The target is a nucleotidyltransferase domain-containing protein from Enterobacteriaceae.

Target sequence: MKALVIFGSTARNERSFDSDIDMLGVYDKEKILSVSKESVSLFLYPETTLREKMVSGDLFALHLVKESIPIYGSDIIKDIYGSFKYKESYIV

Starting nanobody, numbered sequentially along the chain: QLQLVESGGGLVQAGGSMRLSCAASGTVLFLAVGWHRQAPGKQRELVAKILDEAPISDDSVKGRFTISRDNTKNTVYLQMNSLKVEDTAVYYCAASSPLRRRPDYWGQGTQVTVSS

A model of the two together, with the target as the first chain:
């Protein structure tokens, strides 16, 4: 695992009555995976998949760029997030 | 405003299958969408959710229930297989703002009854 960020209510310092923590990990496998244990959800994203979402201006990528906090691997996160490109419209 | 409308509930025999649908009237592409259920006398519990492309299911239904989404129809599905009497509940579609755990939007619910 190359990098890890926290996001969601914990990253935004919002109150949560369940105190759950959402994390995204960057790794070198082929598939997006999710693992849930107790109060933690971990979403493992291939680096290539995450970079594709950034350059296409995917709405999930936008939320990561604006609201996630790197725990480690901040240099690779900065590089990945730096490739983000806005779409003309986010109305679907 | 986001509106959620469930369909597909009803009566089914134990061991059977059923597919619930949740049609959304807005953009759910960036929302966490999930299914909760409430059996008589029990608390509402999360059954499955999907964030972006990543599904998560509760252990009690793992391997039996599958959540999926069709973004071209703004619809989320819950495929329920190998149904048990214990799965009898009102099933609610719920959506949250991106990156929130607690749902901000709820459907009206659909009854699922599994008979022995």
């Amino acid at each position: 695992m190359k990098a890890l960020v926290i996001f969601g209510s914990t990253a935004r310092n919002e109150r949560s009555f369940d105190s759950d923590i959402d994390m995204l990990g960057v790794y070198d496998k082929e598939k997006i995976l999710s693992v849930s244990k107790e109060s933690v959800s971990l979403f493992l994203y291939p680096e290539t998949t995450l970079r594709e979402k950034m350059v296409s201006g995917d709405l999930f990528a936008l939320h990561l760029v604006k609201e996630s906090i790197p725990i480690y691997g901040s240099d690779i996160i900065k590089d990945i997030y730096g490739s983000f490109k806005y779409k003309e419209s986010y109305i679907v | 405003q986001l509106q959620l409308v469930e369909s597909g509930g009803g009566l089914v025999q134990a061991g059977g299958s059923m597919r619930l649908s949740c049609a959304a009237s807005g953009t759910v592409l960036f929302l966490a969408v999930g299914w909760h259920r409430q059996a008589p006398g029990k608390q509402r519990e999360l059954v499955a959710k999907i964030l972006d492309e990543a599904p998560i299911s509760d252990d009690s239904v793992k391997g039996r229930f599958t959540i999926s989404r069709d973004n071209t129809k703004n619809t989320v599905y819950l495929q329920m297989n190998s149904l048990k009497v214990e799965d009898t509940a009102v099933y609610y579609c719920a959506a949250s703002s991106p990156l929130r755990r607690r749902p901000d939007y709820w459907g009206q619910g659909t009854q699922v009854t599994v008979s022995s």

Every structure and binding effect described here is computed rather than measured.

The first step makes Leu29Ile/Arg100Ser, in the binder's CDR1 and CDR3 loops. Carrying these mutations, the binder is predicted to bind less well than the starting design. One moves a hydrophobic branch and the other removes a positive charge, but neither design has a reliable pose, so contacts cannot explain the loss.

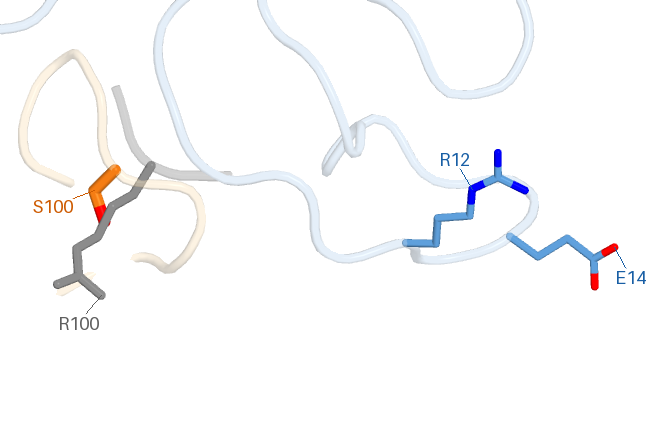
Arg100Ser is shown with target Arg12 and Glu14, the old side chain in gray, the new one in orange and the target's residues in blue. Throughout, dashed lines are the polar contacts of just the one model drawn; a bond that most other predictions lack is treated as absent in the text.

As a result of Glu53Ala, in CDR2, predicted affinity falls. Alanine gives up both a negative charge and most of the side chain's length. Either could matter, although no partner can be assigned while the binder's placement is uncertain. The starting design is kept.

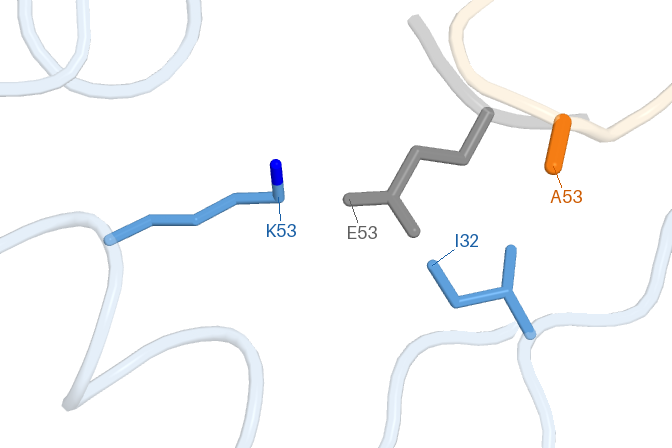
Glu53Ala is shown with target Ile32 and Lys53.

The modelled grip of the Phe30Tyr/Arg100Gly variant neither tightens nor loosens. Adding a hydroxyl in CDR1 and removing a side chain in CDR3 leaves the pose unresolved, and neither mutation is retained.

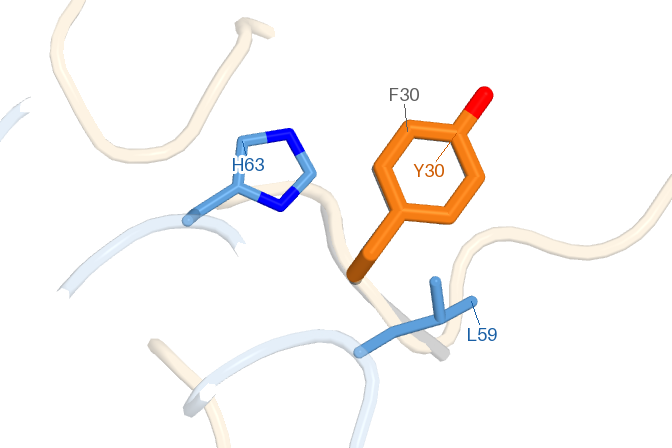
Phe30Tyr is shown with target Leu59 and His63.

Once Leu51Phe/Glu53Tyr is made, the binder is expected to hold the target more loosely than the starting design does. CDR2 gains two aromatic rings and again loses its glutamate. With no dependable structure, added bulk and lost charge cannot be told apart as causes.

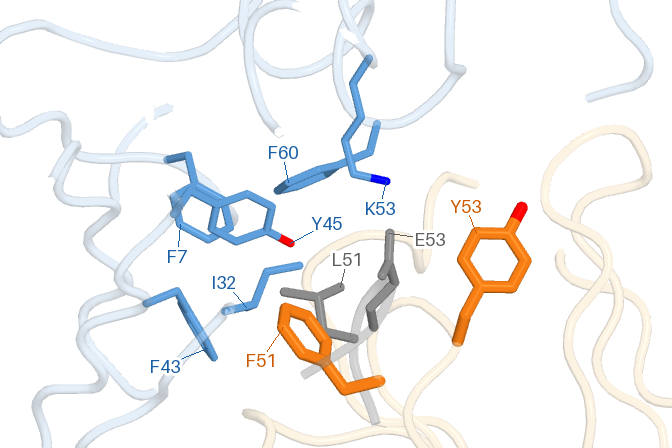
Leu51Phe/Glu53Tyr is shown with target Phe7, Ile32, Phe43, Tyr45, Lys53 and Phe60.

For Leu31Phe/Lys49Arg, the computed verdict is that binding is stabilized, and a well-defined pose now emerges. In CDR1, Phe31 rests against His63 of a target helix, while in CDR2, Arg49 forms a salt bridge with Asp22 of a target strand. A ring offers a broader packing face than leucine, and arginine can engage a carboxylate with more hydrogen bond donors than lysine. Either may contribute, and both go forward in the best design so far.

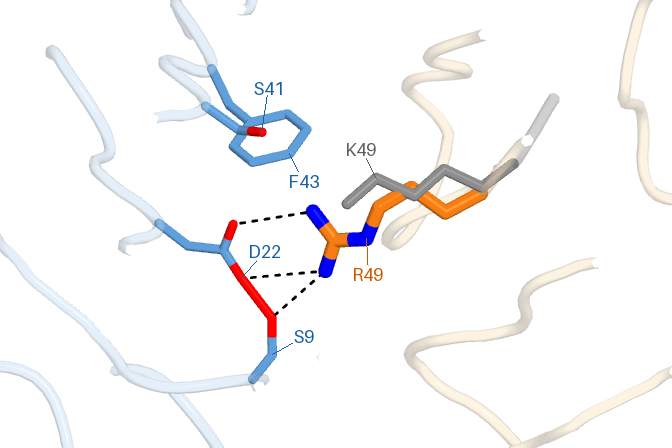
Lys49Arg is shown with target Ser9, Asp22, Ser41 and Phe43.

Carrying Leu99Lys in CDR3, the binder is impaired in predicted binding relative to the best design so far. Its Leu99 only grazes target Glu67, and with lysine the pose becomes uncertain. A nearby acid is apparently not enough to make a positive charge useful, so leucine stays.

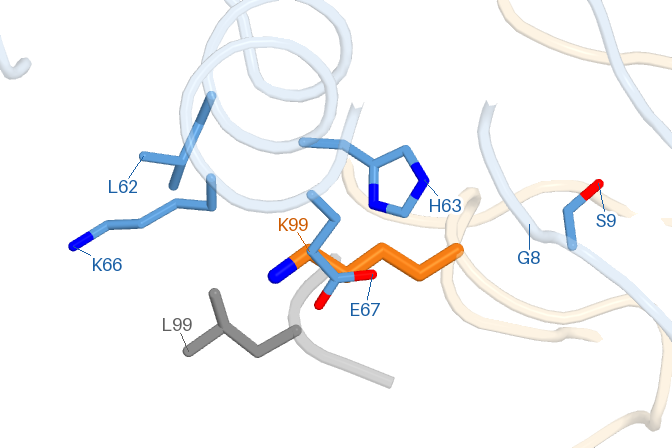
Leu99Lys is overlaid on the earlier design's pose, with target His63, Lys66 and Glu67.

With Ile56Leu, in CDR2, predicted affinity is gained. The isoleucine lies against target strand residues Ser34, Ser36, Ser41 and Phe43; leucine gives up Ser41, reaches Val35 and keeps the rest. Since the two side chains are isomers, the gain probably reflects shape, with a branch farther from the backbone fitting this surface better. Leu56 joins the best design so far.

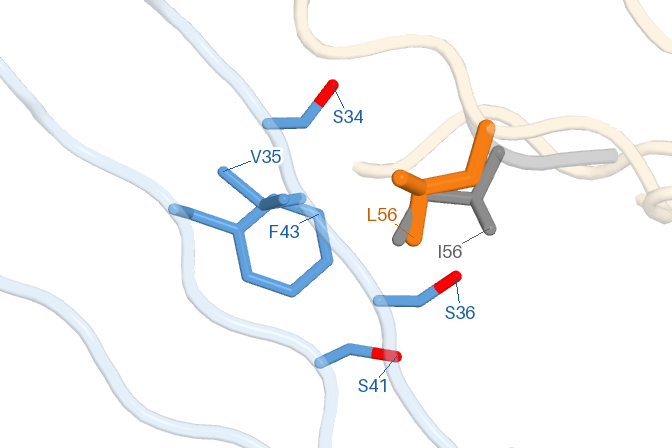
Ile56Leu is shown with target Ser34, Val35, Ser36, Ser41 and Phe43.

The computed grip of the Leu56Tyr variant loosens sharply. Leucine fits against target Ser34, Val35, Ser36 and Phe43, whereas the tyrosine variant cannot be placed with confidence. A long, rigid ring is probably too large for this site, and the mutation is dropped.

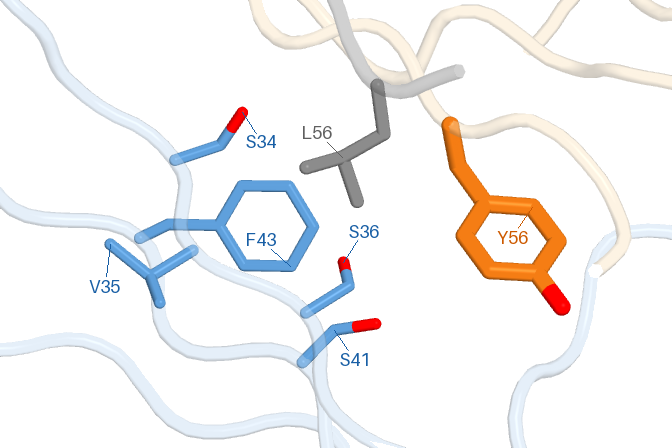
Leu56Tyr is shown with target Ser34, Val35, Ser36, Ser41 and Phe43.

Once Leu99His/Arg100Asn is made in CDR3, the binder is expected to grip more loosely than the best design so far. In that design, Leu99 now nestles against target Phe7, Phe60 and His63, and binder Arg100 pairs with target Glu14, despite the like charge of target Arg12 nearby. Histidine merely brushes target Glu67, and asparagine finds no lasting partner. Lost hydrophobic packing and the lost salt bridge may both count.

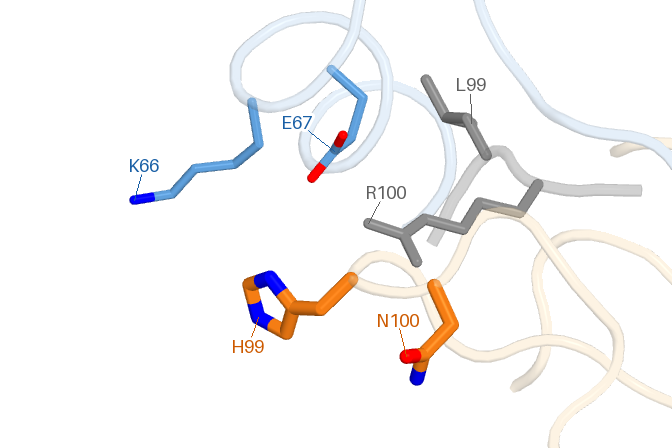
Leu99His/Arg100Asn is shown with target Lys66 and Glu67, the old binder overlaid on the new pose.

For Glu53Tyr/Arg101Lys, the prediction is a strong destabilization of binding. Beforehand, binder Glu53 touches target Ile32 and pairs with target Lys53, while Arg101 in CDR3 bridges target Asp20 and Asp22. Afterward there is no reliable pose. Tyrosine lacks the negative charge, and lysine may span two acids less well than arginine, but this step does not separate the effects.

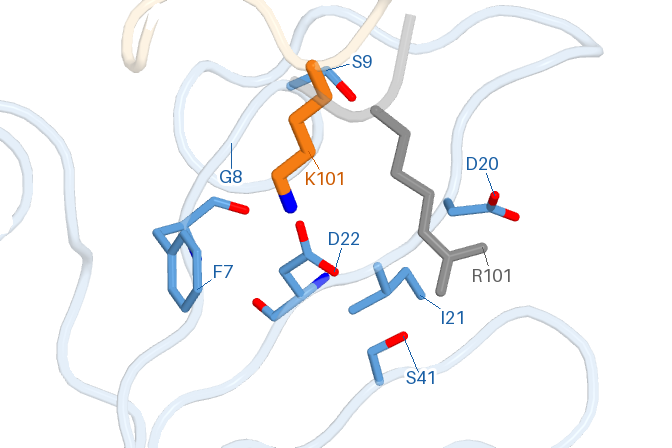
Arg101Lys is overlaid on the earlier design's pose, with target Asp20, Asp22 and Ser41.

Carrying Arg49Tyr, the binder is essentially unchanged in predicted binding. Arginine's salt bridge to target Asp22 and hydrogen bond to target Ser41 disappear, and tyrosine makes no persistent contact. Elsewhere, binder Pro98 meets target Leu59, and binder Leu56 leaves target Ser36. The salt bridge thus seems dispensable here, or else is offset by the new packing. With no gain, Arg49 stays.

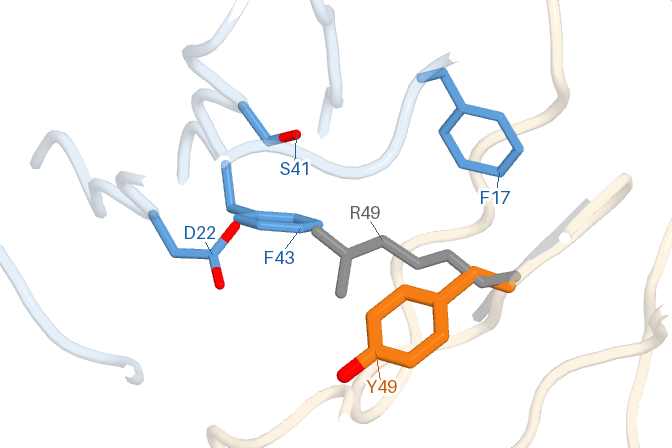
Arg49Tyr is shown with target Phe17, Asp22, Ser41 and Phe43.

As a result of Leu56Ile/Leu99Phe, computed affinity declines. Isoleucine loses the contact with target Val35. Phenylalanine keeps target Phe7, Phe60 and His63, and adds Leu64, Glu67 and a backbone hydrogen bond to Arg12. More contacts therefore need not mean a better design. Because the step also reverses a favorable mutation at position 56, the phenylalanine cannot be judged alone.

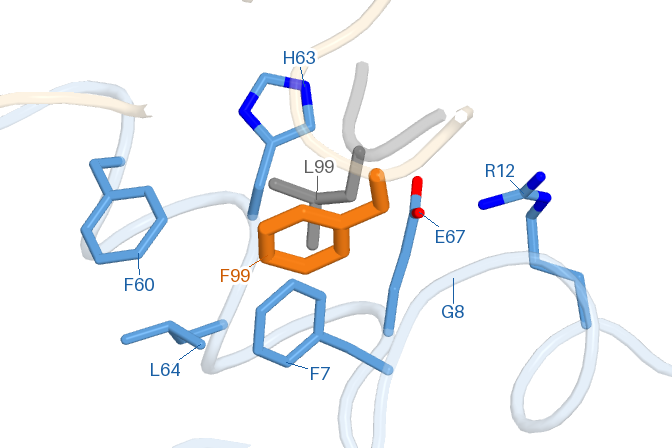
Leu99Phe is shown with target Phe7, Arg12, Phe60, His63, Leu64 and Glu67.

The predicted grip of the Asp52Ala/Leu99Ser variant loosens greatly, and its pose is no longer defined. In CDR2, Asp52 normally hydrogen bonds to target Tyr45, pairs with Lys53 and touches Phe60, although it sits near the target's acidic Asp58. Alanine cannot make those polar bonds, and serine is a poor substitute for leucine against target Phe7, Phe60 and His63. Either loss could be responsible.

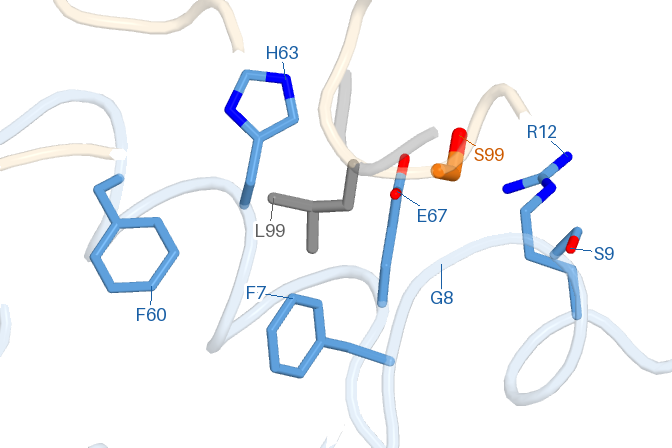
Leu99Ser is overlaid on the earlier design's pose, with target Phe7, Phe60, His63 and Glu67.

Once Arg102Ser is made in CDR3, the binder is expected to grip about as tightly as the best design so far. A hydrogen bond to target Ser16 gives way to glancing contacts with target Arg12 and Glu14, and the pose shifts. Binder Thr27 meets target Ile91 and forms a hydrogen bond between backbones with Val92, and binder Pro98 reaches target Leu59. Meanwhile, binder Leu99 leaves target Phe7, Phe60 and His63. The exchanges appear to cancel, and Arg102 is kept.

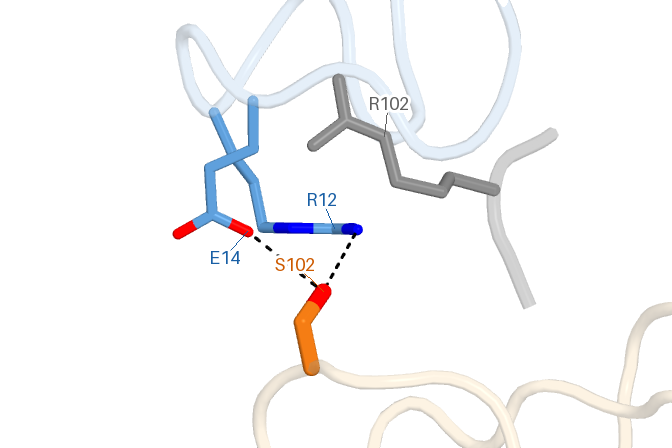
Arg102Ser is shown with target Arg12 and Glu14, the old binder overlaid on the new pose.

For Glu53Trp/Leu56Trp, the computed verdict is strongly destabilizing for binding. Bulky indoles replace both the partner of target Lys53 and the leucine lying across the target's strands, and no trustworthy pose remains. Crowding and loss of the salt bridge are both plausible causes.

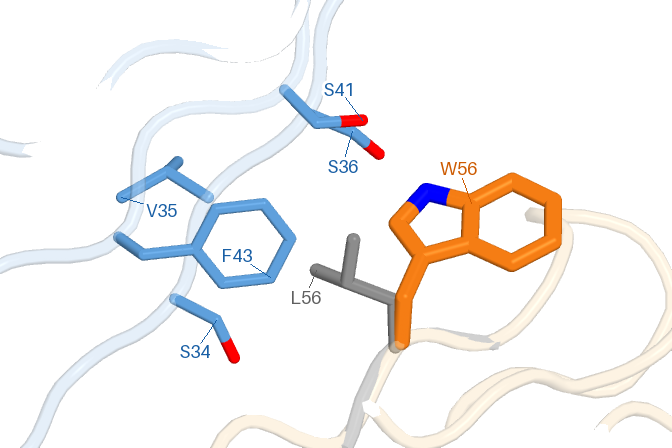
Leu56Trp is overlaid on the earlier design's pose, with target Ser34, Val35, Ser36 and Phe43.

Carrying Leu56Trp alone, the binder is severely impaired in predicted binding. Leucine's fit against target Ser34, Val35, Ser36 and Phe43 gives way to an uncertain placement even with binder Glu53 intact. Together with the tyrosine result, this suggests that the site has no room for a large ring. Leu56 stays.

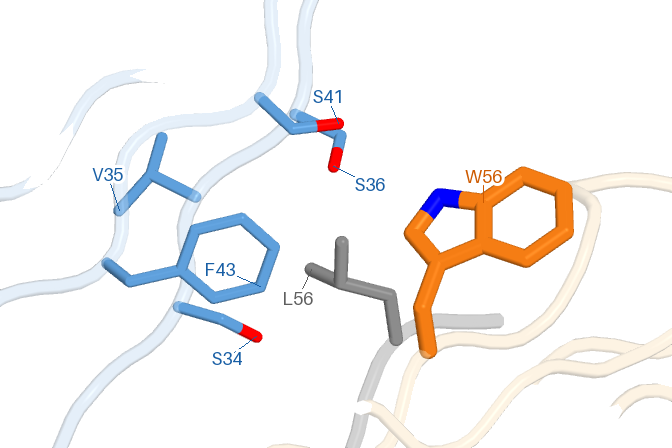
Leu56Trp is shown with target Ser34, Val35, Ser36, Ser41 and Phe43.

As a result of Pro98Gly, in CDR3, a large amount of predicted affinity is gained. Proline and glycine alike only skim target His63 and Glu67. The difference appears at the neighboring binder residue, Leu99, which now presses against target Glu67 and makes a backbone hydrogen bond to it. Removing proline's ring probably frees the loop to settle against the helix. This variant becomes the best design so far.

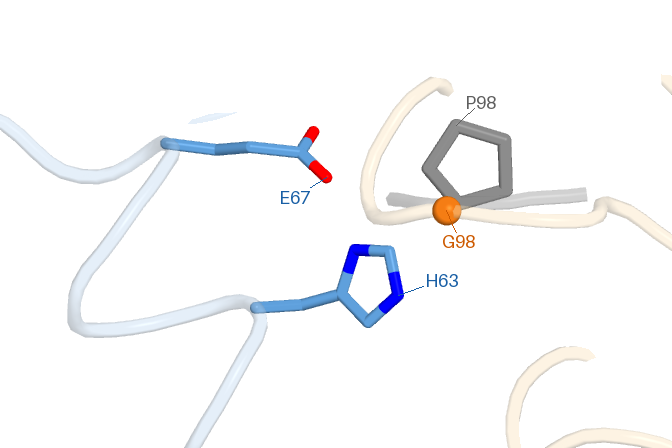
Pro98Gly is shown with target His63 and Glu67.

The modelled grip of the Phe31Ser variant is neither tighter nor looser. Phenylalanine covers target Leu59, Phe60 and His63; serine loses Leu59 but keeps the others and hydrogen bonds to His63. The polar bond may make up for the smaller surface, so a ring seems unnecessary in this background. With nothing gained, Phe31 is retained.

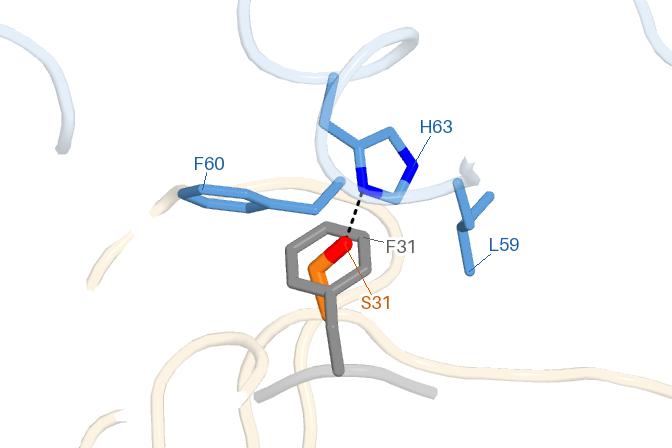
Phe31Ser is shown with target Leu59, Phe60 and His63.

Once Arg49Ser/Ser57Thr is made in CDR2, the binder is expected to grip far more loosely than the best design so far. Position 49 loses its bonds to target Asp22 and Ser41, and position 57 its faint contact with target Ser36. Binder Leu56 also withdraws from target Val35 and Ser36, and binder Leu99 loses its hydrogen bond to target Glu67. Since Arg49Tyr removes the same salt bridge with little effect in an earlier background, this wider disturbance may matter more, though neither mutation can be singled out.

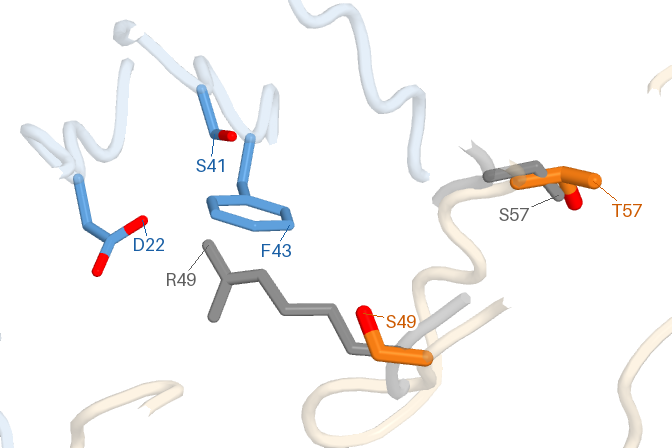
Arg49Ser/Ser57Thr is shown with target Asp22, Ser41 and Phe43.

The best design overall carries Leu31Phe/Lys49Arg/Ile56Leu/Pro98Gly. It has a confidently modelled interface and is predicted to bind far better than the starting design.

Final sequence: QLQLVESGGGLVQAGGSMRLSCAASGTVLFFAVGWHRQAPGKQRELVARILDEAPLSDDSVKGRFTISRDNTKNTVYLQMNSLKVEDTAVYYCAASSGLRRRPDYWGQGTQVTVSS

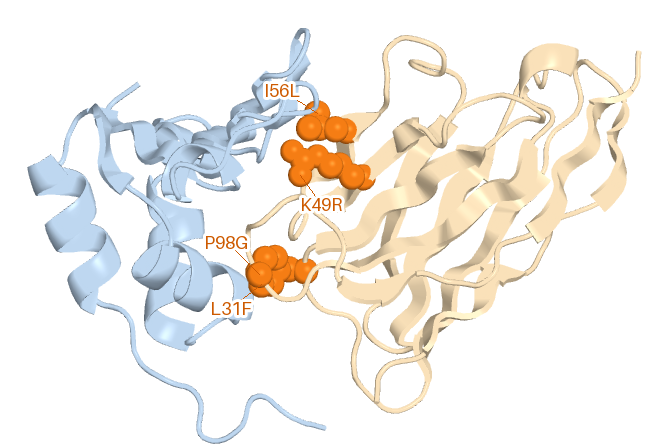
The final complex is shown with the target in pale blue, the binder in pale orange and the side chains that differ from the start as orange spheres.

Against this target, the predictions favor an interface carried by CDR2 and CDR3, with leucines on the hydrophobic surfaces. Binder Leu56 fits the target's strands at Val35 and Phe43, Leu51 lies against target Phe7, Phe43 and Phe60, and Leu99 covers target Phe7 and the helix from Phe60 to Glu67. Glycine is much preferred to proline at binder position 98, apparently because it lets Leu99 settle into place.

Around this packing, the models favor complementary charges: binder Asp52 and Glu53 facing target Lys53, Arg100 facing target Glu14, and Arg101 facing target Asp20 and Asp22. Most of these are tested only in combined mutations. There is more latitude at binder position 31, which accepts phenylalanine or serine, and at 49, which accepts arginine or tyrosine. The predictions argue against large aromatic rings at 56, charged or polar replacements at 99, removal of the CDR2 acids, and the combination Arg49Ser/Ser57Thr.